# Fitting an antibody to a bacterial sulfurtransferase

A helical glutamate, ringed by hydrogen bonds from an antibody loop, marked this site on a sulfurtransferase from Pseudomonadota. Every structure here was predicted, and each verdict on binding came from scoring a modelled interface, not from measurement.

Target sequence: MEIILDKNGHLIDKEAWNLQVANQLAQTDNLKLTKQHEQIILAVRAIFEETGDTPPMRLLIKVLRQQLDDSIDSRYLYRLFPDGPVRLCSKYAGLPKPKHCM

Starting antibody Fv, numbered sequentially along each chain: VH: EVQLVESGGGLVQPGGSLRLSCAASGFTKISPRIHWVRQAPGKGLEWVASIGTLLGTTSYADSVKGRFTISADTSKNTAYLQMNSLRAEDTAVYYCAREETELIGGSLVNLAFAYWGQGTLVTVSS VL: DIQMTQSPSSLSASVGDRVTITCRASQSIYNKLAWYQQKPGKAPKLLIYSASSLQSGVPSRFSGSRSGTDFTLTISSLQPEDFATYYCQQYRNNKPPTFGQGTKVEIK

Predicted complex (target, then binder):
Amino acid sequence: MEIILDKNGHLIDKEAWNLQVANQLAQTDNLKLTKQHEQIILAVRAIFEETGDTPPMRLLIKVLRQQLDDSIDSRYLYRLFPDGPVRLCSKYAGLPKPKHCM
Amino acid sequence: EVQLVESGGGLVQPGGSLRLSCAASGFTKISPRIHWVRQAPGKGLEWVASIGTLLGTTSYADSVKGRFTISADTSKNTAYLQMNSLRAEDTAVYYCAREETELIGGSLVNLAFAYWGQGTLVTVSS
Amino acid sequence: DIQMTQSPSSLSASVGDRVTITCRASQSIYNKLAWYQQKPGKAPKLLIYSASSLQSGVPSRFSGSRSGTDFTLTISSLQPEDFATYYCQQYRNNKPPTFGQGTKVEIK
């Protein structure tokens, strides 16, 4: 499927998203997605589908602690997504940048 | 296996209150929503309210906003519909229904309302 | 809100007939359309999701199609157990779900 991006590298058509698109977007940042990355990206999509908004850091960590592992914190996210976990996760999830960059 | 069982229906006077319960068994994988859908006698289906199981995010049909409150108790896998200020037009069979979302071919696919309970009758009559 | 206009409201058909029910959305819902079957005194049963995907356990005589905002449920050869009321329903993300008014399929 051909990927159509805006000028900031975000997917224009959110309905065209899948994990293959996520991998292609991560490759533009020289990041290879592992299963741990994919779990987090899928959690970002699930929160968006419930709330209509891209989650901020605190909400994402809350959900990950409930759904995956109670020990997850911001350090875990920065290790997987250097330089901005919420920004990169929203990009790879095919979602708009969150209103409050956290 | 997923099962949904509604309870709490009955006869109530206009202006009265009832609380419906929807007991669920089993989990879906990512972010199922639980919905209340009602059907007045001889009429079609009308969505009433929903609650997200990740965050408790709620939404309501305009016809019930301010009168009905949906909630969930995740420890009991149970959703509730608190119905206040009941009116004759609220008379219906109330169904609990559950969205299902699956990862298919790398995509999150919403399978719509895959599971329904058997319904509980609410009658609002003087 | 997204209005779903379903037609016809009822139809009479014989066993073996090809039955077509249509549903139109008042705005784009992408492929986020489901079809349900409901028999008297029973809960609705999901037949089709994503406009054309057959739910597990549903016979292959049921099919769904989409052209823009127009959606069709087809029963290729009506069986005795298919006499029921059918509903379409949109479930576009971040919109309140809405149902068509239903189509009652009756024995001729």
């Amino acid at each position: 499927m051909e990927i159509i991006l805006d000028k900031n590298g975000h997917l224009i058509d959110k309905e065209a998203w899948n994990l293959q698109v996520a991998n292609q977007l991560a490759q533009t940042d020289n990041l290879k997605l592992t299963k741990q990355h994919e779990q987090i990206i899928l959690a970002v999509r699930a929160i968006f589908e419930e709330t209509g908004d891209t989650p901020p850091m605190r909400l994402l960590i809350k959900v990950l602690r409930q759904q995956l592992d109670d020990s997850i914190d911001s350090r875990y996210l920065y290790r997987l997504f250097p330089d901005g976990p919420v920004r990169l996760c929203s990009k790879y999830a095919g979602l708009p940048k969150p209103k409050h960059c956290m | 296996e997923v099962q949904l069982v509604e309870s709490g229906g009955g006869l109530v006077q206009p202006g009265g209150s009832l609380r419906l319960s929807c007991a669920a068994s089993g989990f879906t994988k990512i972010s199922p929503r639980i919905h209340w859908v009602r059907q007045a006698p001889g009429k079609g289906l009308e969505w009433v309210a929903s609650i997200g199981t990740l965050l408790g995010t709620t939404s309501y049909a305009d016809s019930v906003k301010g009168r009905f409150t949906i909630s969930a108790d995740t420890s009991k896998n149970t959703a509730y519909l608190q119905m206040n200020s009941l009116r004759a037009e609220d008379t219906a069979v109330y169904y609990c229904a559950r969205e299902e979302t699956e990862l298919i071919g790398g995509s999150l696919v919403n399978l719509a309302f895959a599971y329904w309970g058997q319904g509980t009758l609410v009658t609002v009559s003087s | 809100d997204i209005q779903m206009t379903q037609s016809p409201s009822s139809l009479s058909a014989s066993v073996g007939d090809r039955v077509t029910i249509t549903c139109r959305a008042s705005q784009s819902i992408y492929n986020k359309l489901a079809w349900y079957q409901q028999k008297p005194g029973k809960a609705p049963k999901l037949l089709i999701y994503s406009a054309s995907s057959l739910q597990s356990g549903v016979p292959s005589r049921f099919s769904g199609s989409r052209s823009g905002t127009d959606f069709t449920l087809t029963i290729s050869s009506l069986q005795p157990e298919d006499f029921a009321t059918y509903y379409c329903q949109q479930y576009r993300n971040n919109k309140p779900p809405t149902f068509g008014q239903g189509t009652k399929v009756e024995i001729k």

That glutamate was target E50, held by heavy-chain L54, L55, G56 and T57 in CDR-H2. Heavy-chain R33 hydrogen-bonded to the backbone of target E49, CDR-H3 reached target L19, L42 and R45, and light-chain K32 formed a salt bridge with target E15. Each mutant was made from, and compared with, the best design so far, called the incumbent.

## 1. Heavy-chain L55D

L55D in CDR-H2 brought a large predicted loss, with no reliable pose. The leucine had packed against target E50 and L59 while its backbone hydrogen-bonded to E50. Aspartate probably gave up that nonpolar packing and set a negative charge beside the glutamate.

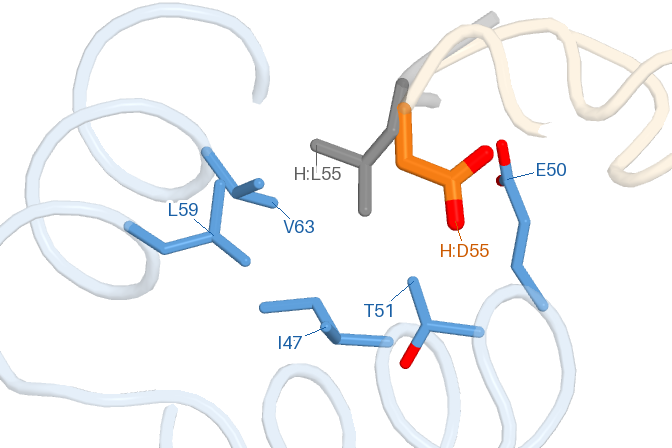
Heavy-chain L55D, laid onto the earlier design's pose, near target E50, T51 and L59, with the old side chain gray, the new one orange and target residues blue. Dashes in these pictures mark polar contacts in a single prediction; the text counts only contacts that most of the models share.

## 2. Heavy-chain S107L

With S107L in CDR-H3, computed binding went down sharply. The serine had only grazed target W17 and N18, and the mutant could not be placed with confidence. So faint a contact did not explain the loss, though a branched, nonpolar group may have suited this spot poorly.

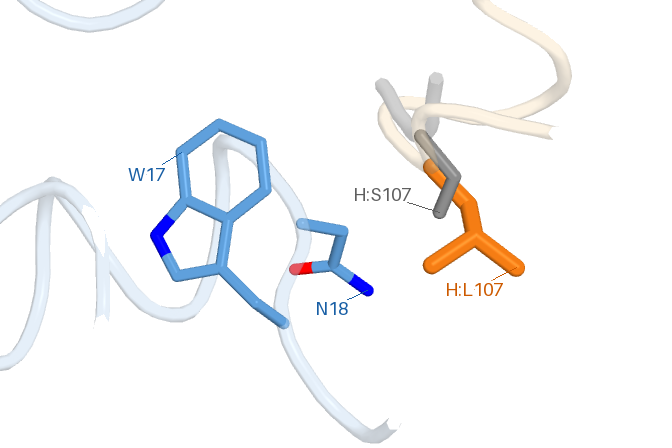
Heavy-chain S107L beside target W17 and N18.

## 3. Heavy-chain G56P

The G56P mutant scored far below the incumbent, and its pose was uncertain. This CDR-H2 glycine had made a backbone hydrogen bond to target E50. Proline lacks an amide hydrogen and restricts backbone angles, either of which could have disrupted the loop's hold.

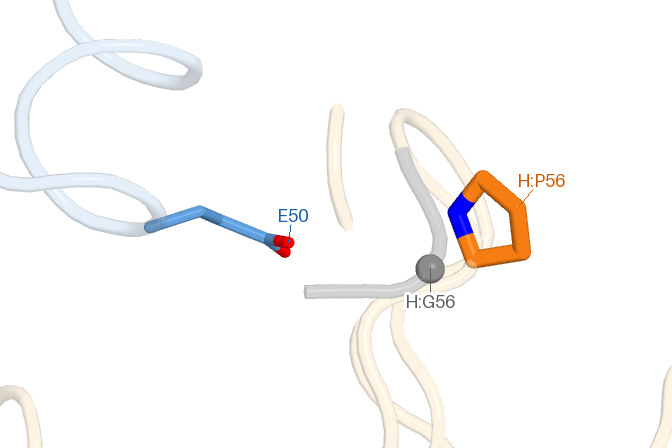
Heavy-chain G56P beside target E50.

## 4. Heavy-chain L108N

L108N in CDR-H3 left computed binding about level, and the incumbent stayed. Leucine had packed against target L42 and R45, whereas asparagine merely brushed L42. That packing apparently contributed little.

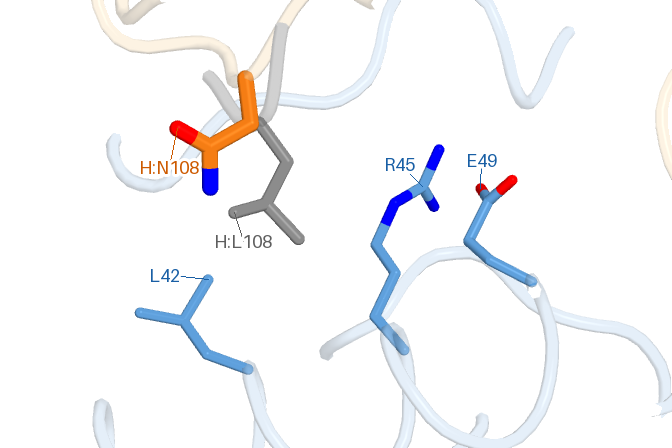
Heavy-chain L108N near target L42, R45 and E49.

## 5. Heavy-chain G52Y

G52Y in CDR-H2 was computed to be strongly unfavorable. The glycine had made only a glancing contact with target E50, and the mutant yielded no trustworthy pose. An aromatic ring may have crowded the space where the loop received the glutamate.

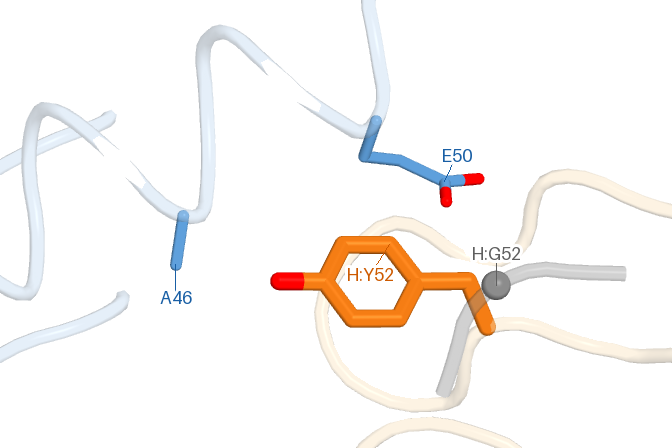
Heavy-chain G52Y near target A46 and E50.

## 6. Heavy-chain L54S

L54S came out far behind in the prediction, without a dependable pose. This CDR-H2 leucine had rested on target A46, I47 and Q67, with its backbone bonded to E50. Small, polar serine presumably could not cover that largely nonpolar patch.

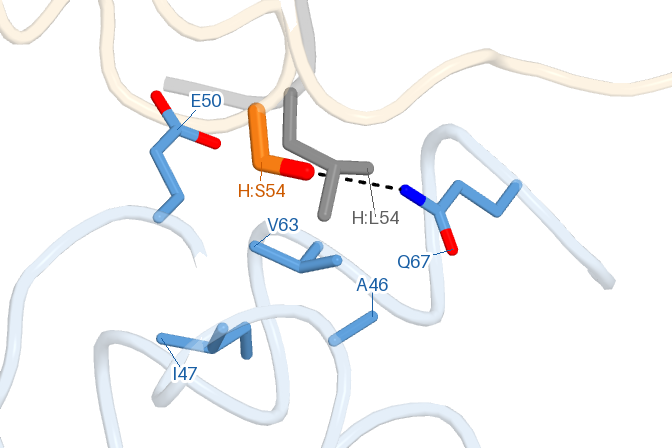
Heavy-chain L54S among target A46, I47, E50 and Q67.

## 7. Heavy-chain G52T

G52T gave a predicted loss. Unlike glycine, threonine packed against target E50 and hydrogen-bonded to it. However, the backbones of heavy-chain L54 and G56 lost their bonds to E50, and heavy-chain R33 lost its bond to the target E49 backbone. The new contact seemed to cost more in the surrounding network than it supplied.

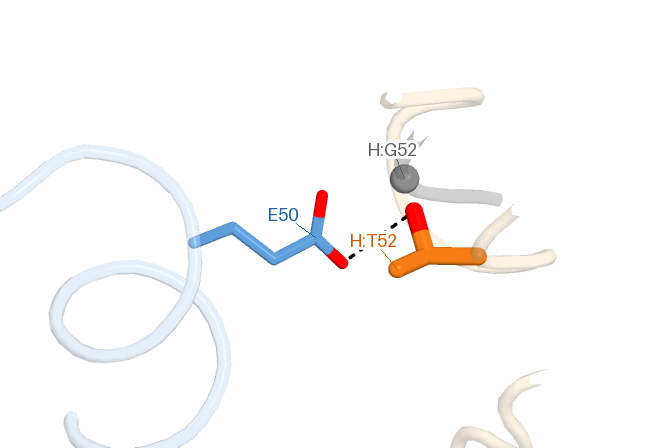
Heavy-chain G52T beside target E50.

## 8. Heavy-chain G52N

Computed binding went down steeply with G52N. Glycine's slight contact with target E50 gave way to an unresolved pose. Together with tyrosine and threonine, this suggested that the position had little room even for a side chain able to hydrogen-bond.

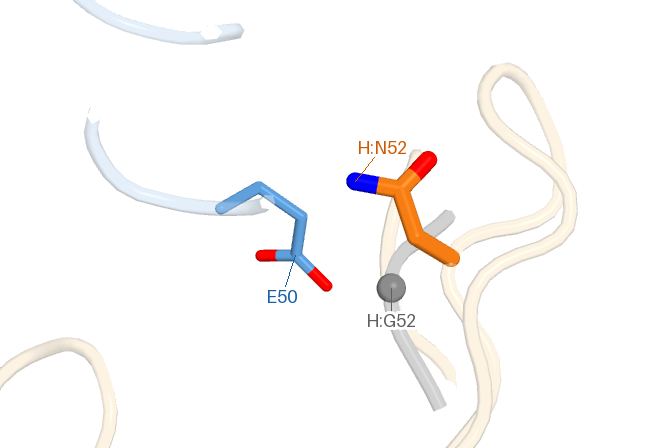
Heavy-chain G52N beside target E50.

## 9. Heavy-chain L54Y

L54Y produced a large predicted loss. No credible pose showed whether tyrosine could replace leucine against target A46, I47 and Q67. Since serine had also fared badly, the patch appeared to favor a medium-sized aliphatic group.

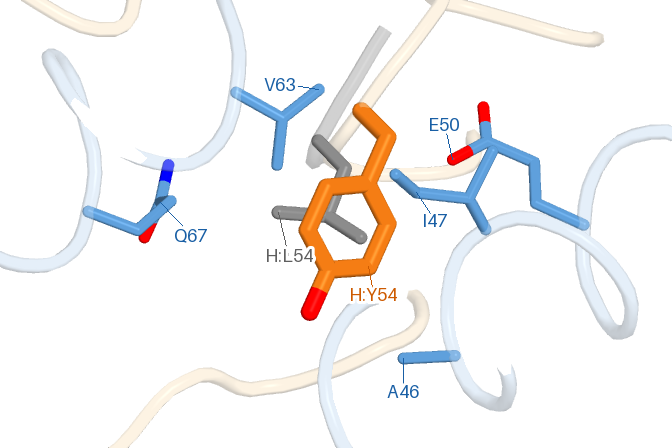
Heavy-chain L54Y among target A46, I47, E50 and Q67.

## 10. Heavy-chain G52Y, T57R and S107Y

Combining G52Y, T57R and S107Y gave a mutant that scored far below the incumbent and had no reliable pose. The threonine had packed on target E50 and bonded to it through both backbone and side chain, while the serine had lain near target W17 and N18. G52Y had been very unfavorable alone, so the other substitutions could not be judged.

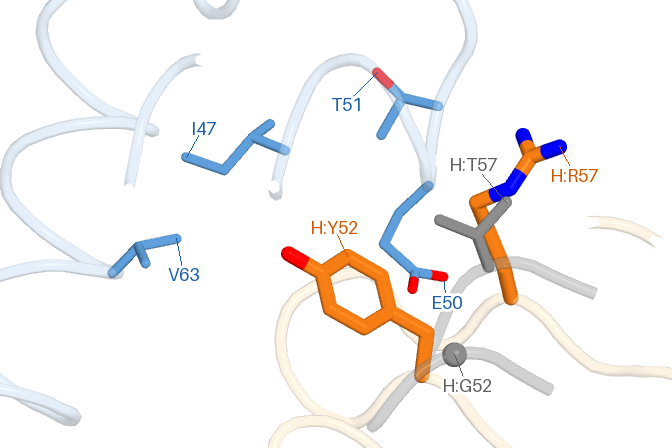
Heavy-chain T57R and G52Y near target I47, E50, T51 and V63.

## 11. Heavy-chain S31P, G52A and L108F

Together, S31P, G52A and L108F came out behind in the prediction. In the incumbent, the CDR-H1 serine had no steady target contact, the glycine skimmed target E50, and the leucine packed on target L42 and R45. The mutant's pose was uncertain, and the loss could not be assigned to one substitution.

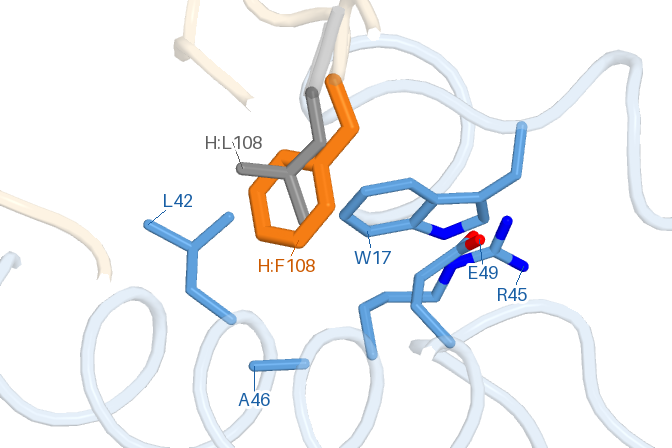
Heavy-chain L108F near target W17, L42, R45 and E49.

## 12. Heavy-chain I30Y

I30Y in CDR-H1 brought a predicted gain, and this mutant became the incumbent. Isoleucine had just reached target Q67, while tyrosine made no steady contact with the target. These contacts did not explain the gain; an effect on loop shape was one possibility.

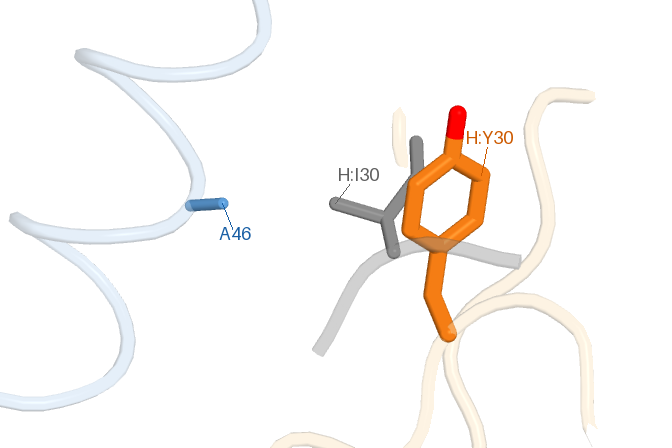
Heavy-chain I30Y with target A46.

## 13. Heavy-chain L108F

Made alone on the new incumbent, L108F was computed to be unfavorable. Phenylalanine kept leucine's packing on target L42 and R45 and extended it to W17 and E49. Because the smaller asparagine had been tolerated, the ring's bulk may have strained the fit despite touching more of the target.

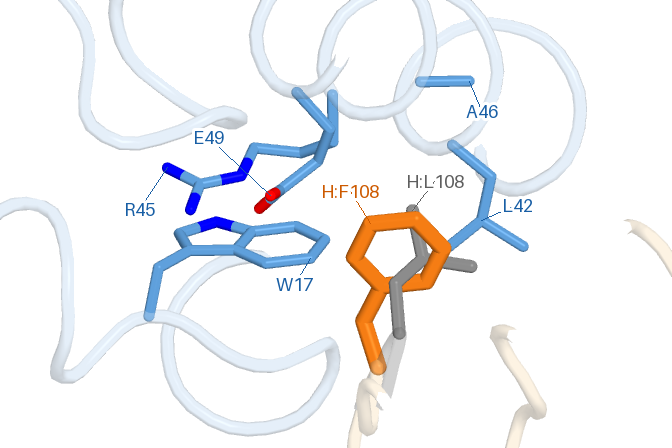
Heavy-chain L108F against target W17, L42, R45 and E49.

## 14. Heavy-chain G52R, T53A and G106R

With G52R, T53A and G106R, computed binding went far down and no convincing pose emerged. Both CDR-H2 residues had lightly touched target E50, and G106 in CDR-H3 had hydrogen-bonded backbone to backbone with target L19. Either arginine might have crowded a close approach, but no substitution was isolated.

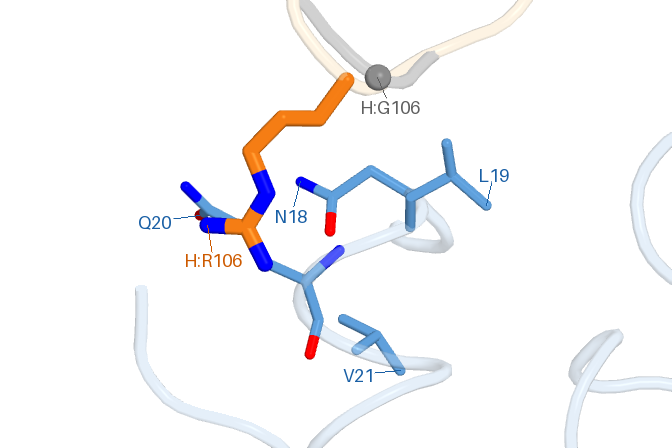
Heavy-chain G106R, laid onto the earlier design's pose, near target N18, L19, Q20 and V21.

## 15. Heavy-chain L55V

L55V scored above the incumbent and replaced it. Leucine had by then packed on target E50, L59 and V63. Valine kept the backbone bond to E50 and the packing on E50 and L59, but exchanged V63 for T51. Given the aspartate result, the position seemed to need a nonpolar group, with the more compact one fitting better.

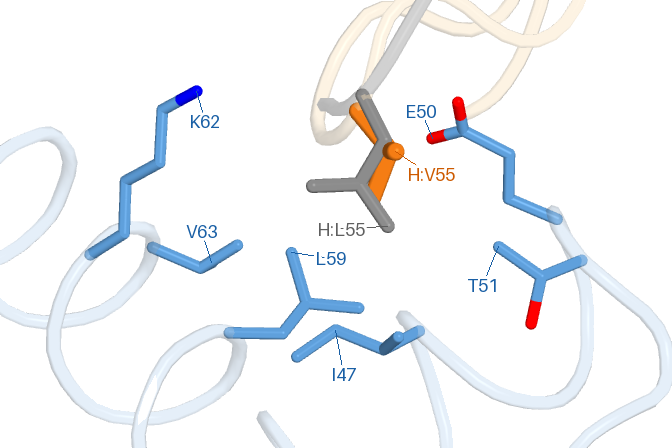
Heavy-chain L55V near target E50, T51, L59 and V63.

## 16. Heavy-chain S107K with light-chain N93S and N94Q

Heavy-chain S107K with light-chain N93S and N94Q came out ahead in the prediction, and all were carried forward. The incumbent's heavy-chain S107 had hydrogen-bonded to the backbone of target W17. Lysine bonded to the backbones of both W17 and E15, although it lay near the like charge of target R45. This polar reach offered a possible reason why leucine had been a poor fit there.

In CDR-L3, light-chain S93 hydrogen-bonded to target E49, on which asparagine had only packed. Light-chain Q94 turned faint contacts along target E49 to G52 into a bond to the E49 backbone and packing on target G52. The added hydrogen bonds plausibly helped, but no substitution could be credited alone.

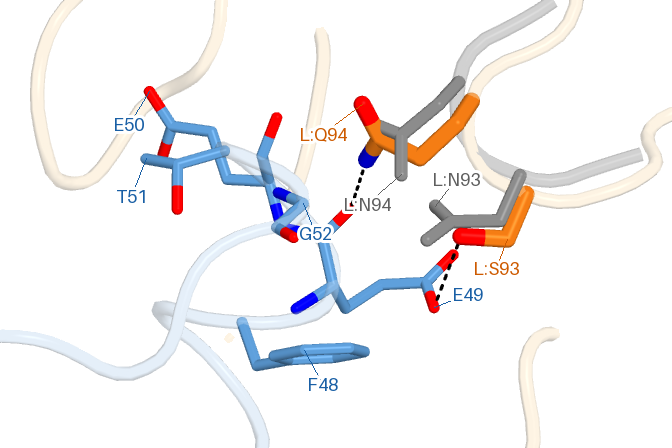
Light-chain N94Q and N93S near target E49, E50, T51 and G52.

## 17. Heavy-chain P32A

P32A in CDR-H1 made no clear difference to computed binding and was not kept. Neither proline nor alanine contacted the target steadily. Neighboring heavy-chain S31 began to pack on target E49, without evident benefit.

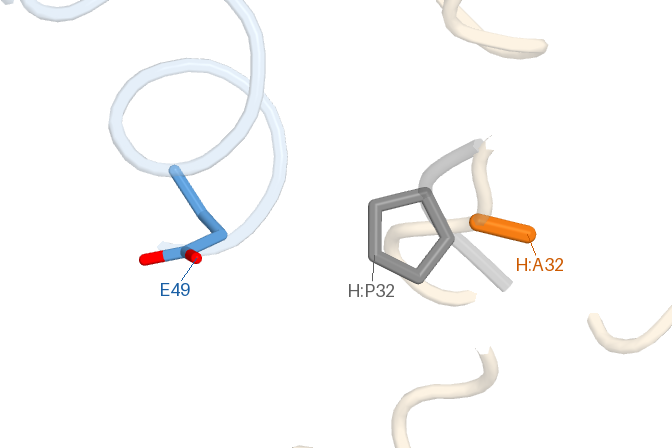
Heavy-chain P32A with target E49.

## The resulting design

The best design overall was mutant 16, carrying heavy-chain I30Y, L55V and S107K and light-chain N93S and N94Q. It scored far above the start, with a confidently predicted interface.

Final sequence: VH: EVQLVESGGGLVQPGGSLRLSCAASGFTKYSPRIHWVRQAPGKGLEWVASIGTLVGTTSYADSVKGRFTISADTSKNTAYLQMNSLRAEDTAVYYCAREETELIGGKLVNLAFAYWGQGTLVTVSS VL: DIQMTQSPSSLSASVGDRVTITCRASQSIYNKLAWYQQKPGKAPKLLIYSASSLQSGVPSRFSGSRSGTDFTLTISSLQPEDFATYYCQQYRSQKPPTFGQGTKVEIK

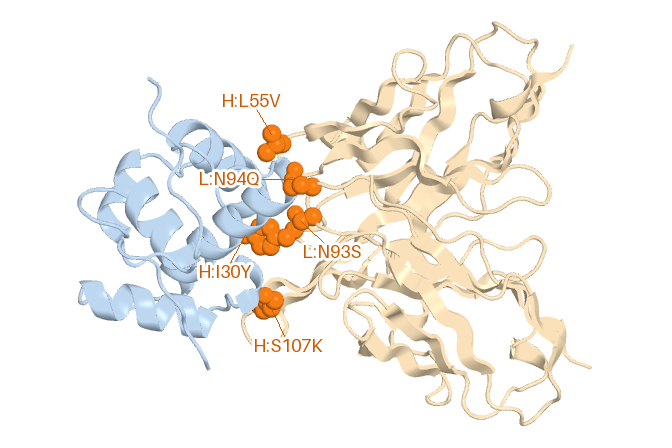
The whole final complex, with the target pale blue, the antibody pale orange and side chains that differ from the start as orange spheres.

## What this target wants from a binder

The predictions favored an intact CDR-H2 cradle around target E50, formed by the backbone of heavy-chain residues 54 to 57 and the T57 hydroxyl, with glycine retained at heavy-chain 52 and 56. Beside it, they favored aliphatic packing: heavy-chain L54 on target A46 and I47, and heavy-chain V55 on target T51 and L59. Tyrosine was preferred at heavy-chain 30, for reasons the contacts left open.

Polar partners surrounded this core in the best model. Target E49 formed a salt bridge with heavy-chain R33 and hydrogen bonds with light-chain S93 and Q94, while target E15 paired with light-chain K32. Heavy-chain G106 and K107 bonded to the target backbone, and heavy-chain L103 and L108 covered target L42. Several of these residues were never varied alone, so their individual worth remained unknown.

The predictions argued against side chains at heavy-chain 52, serine or tyrosine at 54, an acid at 55, proline at 56, leucine at 107 and phenylalanine at 108. Extra contact was no guarantee of a predicted gain, especially when it disturbed the hydrogen bonds around target E50.